Shaping a small binder for a Ferrimonas balearica protein

A tryptophan sits among leucines and arginines on a largely helical surface of the target, a putative signal transduction protein from Ferrimonas balearica. The binder is an 80-residue miniprotein. All structures and binding effects here come from prediction, not measurement.

Target: MDIEQLFSSETRLLSLNRVVQQLLSEFACADPDLLRIARILCQDQALSAKVLRLANSAHFAGARQMDSVKDAAILLGLDNLKMLVICSAVQQRYSHVPHMDLPRFWRQNLSCAHMAEALARESGQDPARARIGGLLHSIGQLFIHQQLPKQAQQIVARTAQGQVRAQVERELLGFDYGEVGAELARRWQFPEELVILTQHHIRPLLAPEPYRGLATVVGLARWRIDHDPQAPLLEWPNEELASLGLQPQHLQSLRTEPQTA

Starting binder: MDPAREFVRDIRERFRGAKDEDEREAVFFENFFDLLFLISLRLSDPEKREQAARLIRLAEDDYDKAEEYLEEFIELLERA

Predicted complex (target, then binder):
């Protein structure tokens, strides 16, 4: 199967909400304007309400509740707004996905996001960018399940037997969820770094600079979520660790909830 | 009142108003992502983040005890 064929028949992918499209355009700017982002947010009542609710819930600390989208956007900051808008758009688009436990999918991505943030602090990478990358790295799985439900059922069954998901996808489809996610992110006009992180987190040492460090952080975080911290050292991603100046102990010391249990 | 606690209260009210278990599951799922986002925005300690995520998973897995797990979740956020 050709990945271009998978996408050529799905023109509705380019029909993201107009407000979301405007926000993505602003996020892609070299110097995003937070006040303009707030103004664009005000054009969508549901998204505005979510921004207000989360800003008030996240930064309560005895402060008076905000009722201004502008003040809420300023309080959350660009990185949190980017994360909120992009994730909300993805969730809204993929509210029903065949053969997928969506709560578990997002729990695993949140764990990956927090793990990637922690690894970034240890390796001189940007923690906020690592967190967003960790949260979004696997969005290609959503598209595979929705467009190819029969193959998705086979992928789930073989992954449940212990096979590596990306390898199963390559055997059945000729491509993996990283490649699908990158094409999806590109068509949705996500920031370039998210396109690259999505594409390369499975093999992060192949990522182009300046993204290789962040891609490696996300790839290590994904590996750590999927593996027993007591696994033999020979099975560890030692080249990736070395590329960041990290040791296996940096991965072993990170806490995660047992997502496979 | 902490707005996060008000948010959880709204979830509980919709949960109790659901006519069957499928509707209860839908109410929880609709708000699930926002609860996970609160973890990322309000907590920075890895152990507290793991504990908060566990409480949400337990609430999802055991609807009869969901109120108790969500109360522990909010208490964890309030202590941070």
């Amino acid at each position: 199967m050709d990945i271009e064929q998978l996408f050529s028949s799905e023109t509705r992918l380019l029909s993201l909400n107009r407000v979301v499209q405007q926000l993505l355009s602003e996020f892609a700017c070299a110097d995003p304007d937070l006040l303009r982002i707030a103004r664009i947010l005000c054009q969508d009542q549901a998204l505005s309400a979510k921004v207000l609710r989360l800003a008030n819930s996240a930064h309560f600390a005895g402060a008076r509740q905000m009722d201004s989208v502008k003040d809420a956007a300023i309080l959350l900051g660009l990185d949190n707004l980017k994360m909120l808008v992009i994730c909300s758009a993805v969730q809204q688009r993929y509210s029903h996905v065949p053969h997928m436990d969506l709560p578990r999918f997002w729990r695993q991505n949140l764990s990956c996001a927090h793990m990637a943030e922690a690894l970034a602090r240890e390796s001189g990478q940007d923690p906020a960018r690592a967190r967003i990358g960790g949260l979004l790295h696997s969005i290609g799985q959503l598209f595979i399940h929705q467009q190819l439900p029969k193959q998705a059922q086979q992928i789930v069954a073989r992954t449940a037997q212990g096979q590596v998901r990306a390898q199963v996808e390559r055997e059945l489809l000729g491509f993996d969820y990283g490649e699908v996610g990158a094409e999806l992110a590109r068509r949705w006009q996500f920031p370039e770094e998210l396109v690259i992180l999505t594409q390369h987190h499975i093999r992060p040492l192949l990522a182009p600079e300046p993204y290789r460090g962040l891609a490696t952080v996300v790839g290590l975080a994904r590996w750590r979520i999927d593996h027993d911290p007591q696994a033999p050292l020979l099975e560890w991603p030692n080249e990736e660790l070395a590329s960041l100046g990290l040791q296996p102990q940096h991965l072993q010391s990170l806490r995660t909830e047992p997502q496979t249990a | 009142m902490d707005p996060a606690r008000e948010f959880v209260r709204d979830i509980r009210e919709r949960f109790r108003g659901a006519k069957d278990e499928d509707e209860r599951e839908a109410v929880f799922f609709e708000n699930f992502f926002d609860l996970l986002f609160l973890i990322s925005l309000r907590l920075s300690d890895p152990e507290k983040r793991e504990q908060a995520a566990r409480l949400i998973r337990l609430a999802e897995d055991d609807y009869d005890k969901a109120e108790e797990y969500l109360e522990e979740f909010i208490e964890l956020l309030e202590r941070a």

Each variant is built from, and compared with, the best design so far.

Problem: Is the E60R variant predicted to bind more or less avidly than the start?

Solution: Far less avidly. Binder E60, in helix 3, forms a salt bridge with target R107 and lies near target D101. With arginine, no reliable complex emerges; repulsion from R107 is a plausible cause.

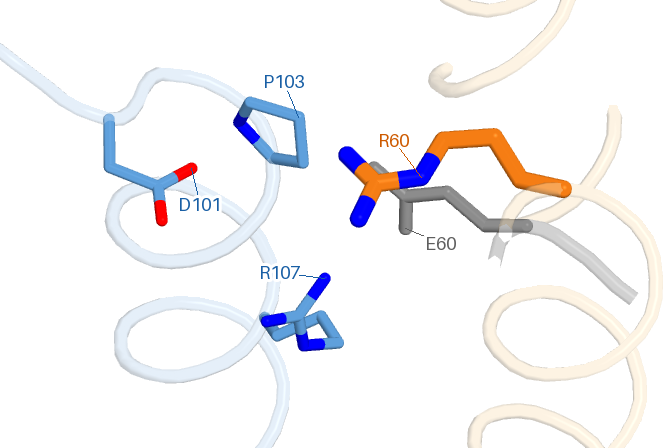
E60R beside target D101, P103 and R107, with the old side chain gray, the new orange and target residues blue. These views use one predicted model apiece and draw its polar contacts as dashes; the text counts only contacts that most of the models share.

Problem: What happens to predicted binding with F33M and F37Q?

Solution: It decreases sharply, and the binder shifts. In helix 2, M33 loses target W106 and meets L135, while Q37 gives up target L84 and C87 and hydrogen-bonds to the N80 backbone. A polar amide may suit this greasy patch poorly, though either change could be responsible.

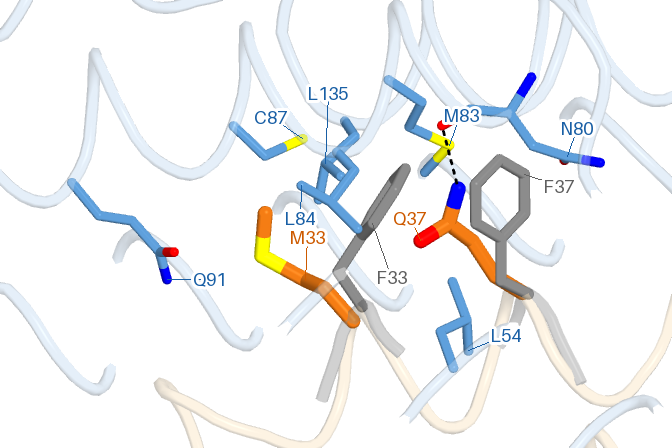
F33M and F37Q near target L84, C87 and L135, with the old binder laid onto the new pose.

Problem: Up, down or flat: modelled binding after F7M and R54N?

Solution: Up, and both changes are kept. In helix 1, M7 rests against target R53 as phenylalanine did. In helix 3, N54 trades a backbone hydrogen bond to target E257 for contact with P258. These small differences do not explain the gain.

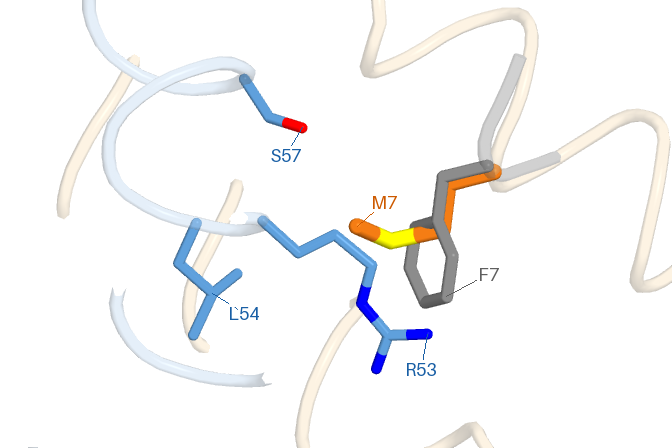
F7M beside target R53, L54 and S57.

Problem: What happens to computed affinity when F33I and F37M are introduced?

Solution: Affinity falls. Binder I33 and neighbouring L36 both lose target W106, while M37 exchanges target C87 for N80. Poorer coverage of the tryptophan may be the cost, but the two changes are not separated.

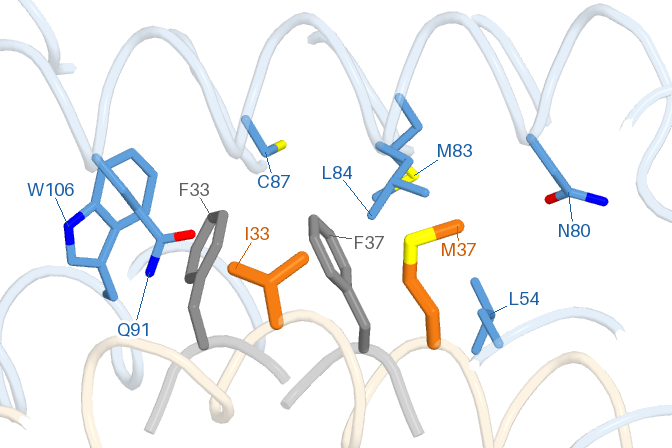
F33I and F37M among target L84, C87 and W106.

Problem: With F29T, should we expect the binder to improve?

Solution: No, expect no meaningful difference, so F29 stays. Its ring, in helix 2, lies against target S95 and L102, whereas threonine only grazes target Q91. The ring's contacts appear dispensable.

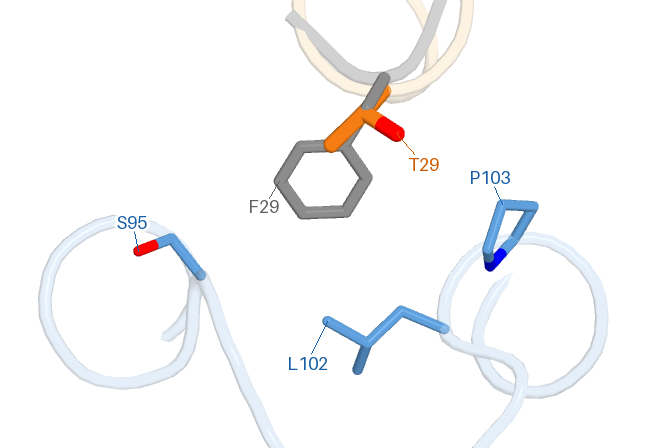
F29T near target S95, L102 and P103.

Problem: Stronger or weaker: which describes predicted binding with E50S and R57E?

Solution: Weaker. In helix 3, S50 hydrogen-bonds to the target backbone but loses the glutamate's salt bridge with target R255. Binder E57 gains a bridge to target R107. The new pairing may not repay the lost one, though neither change is tested alone.

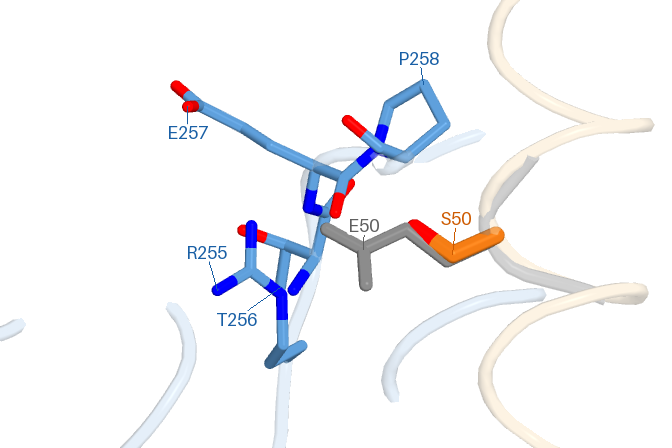
E50S beside target R255, T256 and E257.

Problem: Does the L41K variant bind more or less avidly in the model?

Solution: Much less avidly. Binder L41, in helix 2, nestles against target A58 and N80, and lysine yields no dependable bound arrangement. Burying a charge here is probably costly.

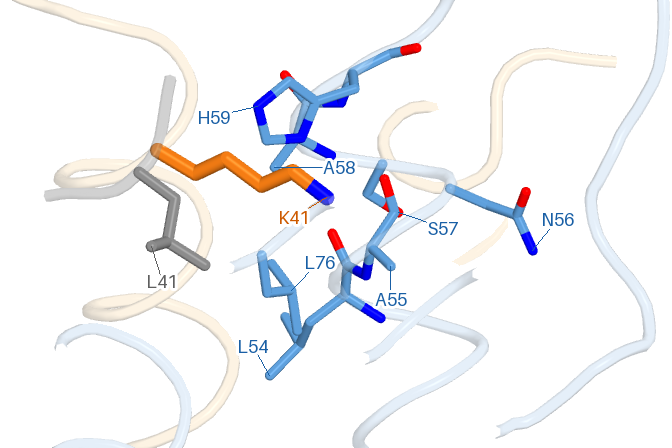
L41K near target L54, A58 and L76, with the variant laid onto the earlier design's pose.

Problem: Suppose F32W and D34V go in; what is binding expected to do?

Solution: It decreases. In helix 2, the larger W32 reaches target Q91 and L102 but leaves R107. V34 touches target L54 but cannot make the aspartate's salt bridges with target K50 and R53. That lost pairing is a likely contributor, although W32 may share the blame.

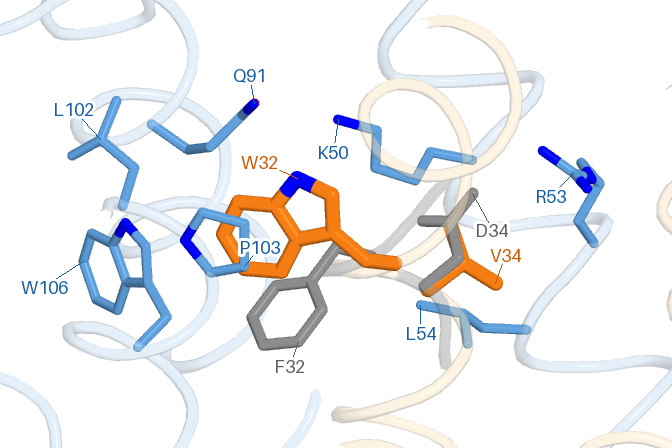
F32W and D34V with target K50, R53, L102 and W106.

Problem: After E60Q, is predicted binding up, down or flat?

Solution: Up, and Q60 is carried forward. Glutamate paired with target R107 but sat near the like-charged D101. Glutamine hydrogen-bonds to both and still touches target P103. A neutral amide seems to satisfy opposite charges while repelling neither.

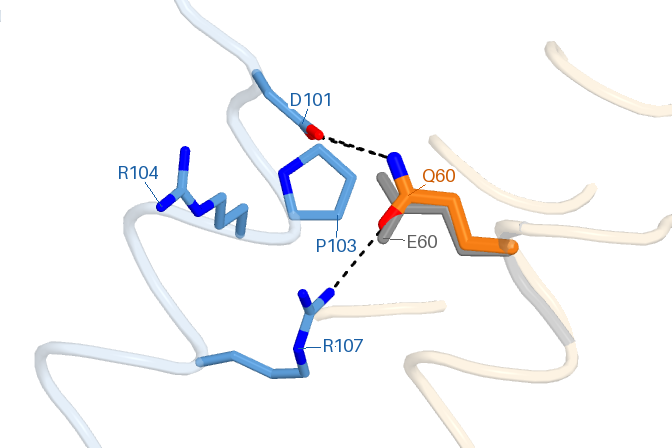
E60Q beside target D101, P103 and R107.

Problem: How does modelled affinity respond to E30D and E75R?

Solution: It holds about steady, and neither is kept. Binder positions 30, in helix 2, and 75, in helix 4, make no lasting target contact before or after, which probably explains the indifference.

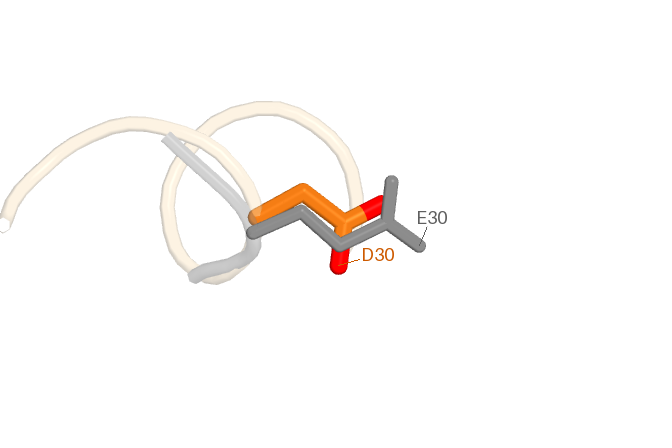
E30D, with no target residue close enough to draw.

Problem: Should we expect improvement from L41A and Q60P?

Solution: No, expect a steep decline and a shifted binder. A41 retains target A58 but no longer reaches L76 or N80. P60 loses the hydrogen bonds to target D101 and R107, and proline can disrupt a helix. Either change could do the damage.

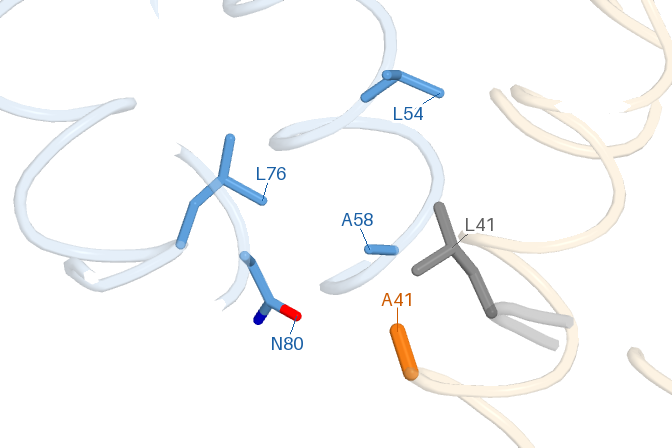
L41A near target A58, L76 and N80.

Problem: With F29L and F37M, is computed binding stronger or weaker?

Solution: Stronger, and both are kept. L29 touches target P103 as the ring did. M37 retains only target L84, but binder L41 now reaches target M83 and L84, and binder L38 reaches A58. Flexible methionine may let its neighbours settle closer. It also appeared in a losing pair with F33I, so any benefit may depend on keeping F33, or belong to L29.

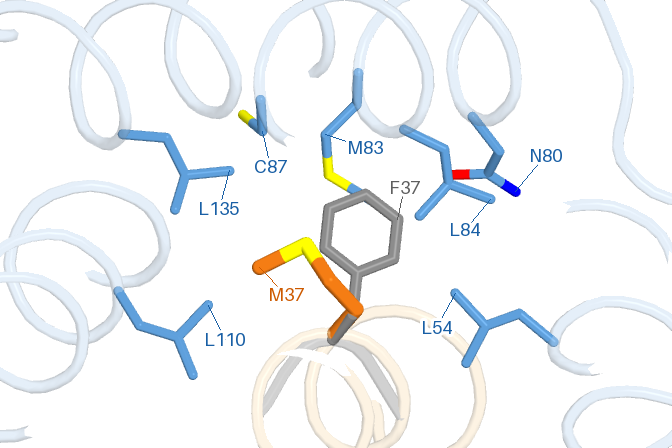
F37M among target M83, L84 and C87.

Problem: Is the Q60F variant predicted to bind more or less avidly?

Solution: Far less avidly. The ring meets target W106 and L110, but the hydrogen bond to D101 disappears, the binder shifts, and its F32 leaves target L102 and P103. A bulky nonpolar group apparently cannot replace the amide's fit between charges.

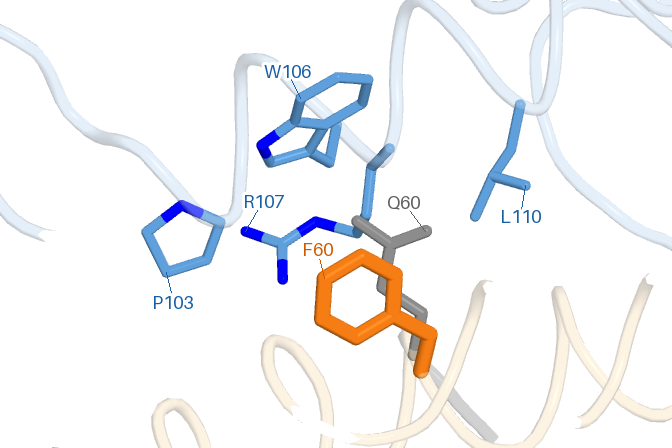
Q60F near target P103, W106 and R107, with the old binder laid onto the new pose.

Problem: What becomes of predicted binding with S40V and A53Y?

Solution: It drops steeply, and the binder moves. Valine in helix 2 loses serine's hydrogen bonds to target H114 and R131. Tyrosine in helix 3 leaves alanine's place against target R107 for L110 and H114. Lost polar bonds, crowding or both may be responsible.

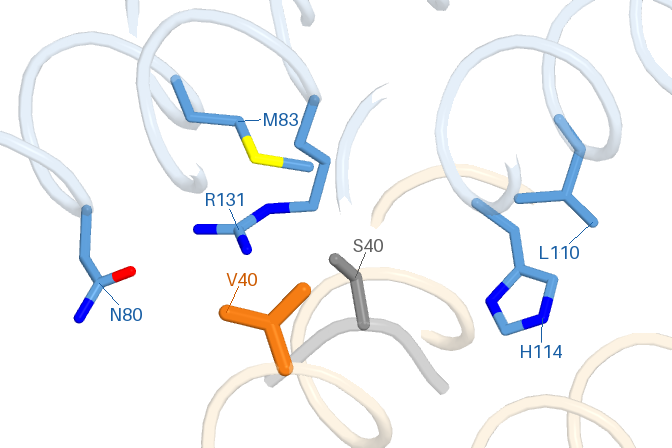
S40V beside target L110, H114 and R131.

The best design overall carries F7M, F29L, F37M, R54N and E60Q, and is predicted to bind far better than the start.

Final binder: MDPAREMVRDIRERFRGAKDEDEREAVFLENFFDLLMLISLRLSDPEKREQAANLIRLAQDDYDKAEEYLEEFIELLERA

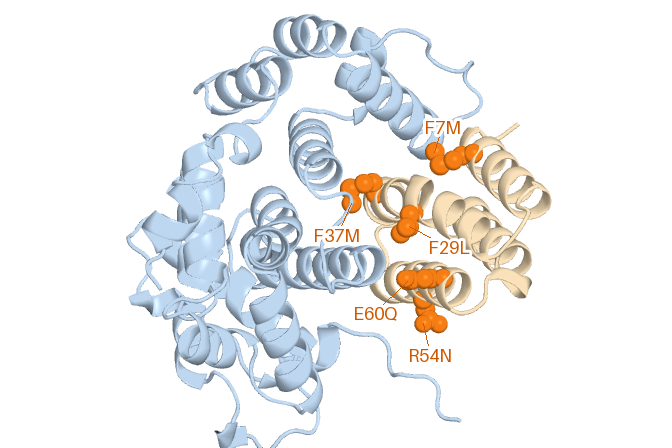
The final complex, with the target pale blue, the binder pale orange and side chains that differ from the start as orange spheres.

The predictions favor a nonpolar face on binder helix 2: F32, F33 and L36 around target W106, and M37 and L41 against target L84 and its neighbours. Polar partners border that face, with binder D34 opposite target K50 and R53, and binder S40 bonded to target H114 and R131. Support for most of these comes from contacts and paired changes. The clearest single preference is neutral, hydrogen-bonding glutamine at binder position 60, between target D101 and R107.

The predictions argue against arginine or phenylalanine at binder position 60 and lysine at 41. More tentatively, they discourage proline at 60, shrinking L41, replacing F33, putting an amide at 37, enlarging A53, or removing the polar groups at 34, 40 and 50. Binder positions 29, 30 and 75 appear more forgiving.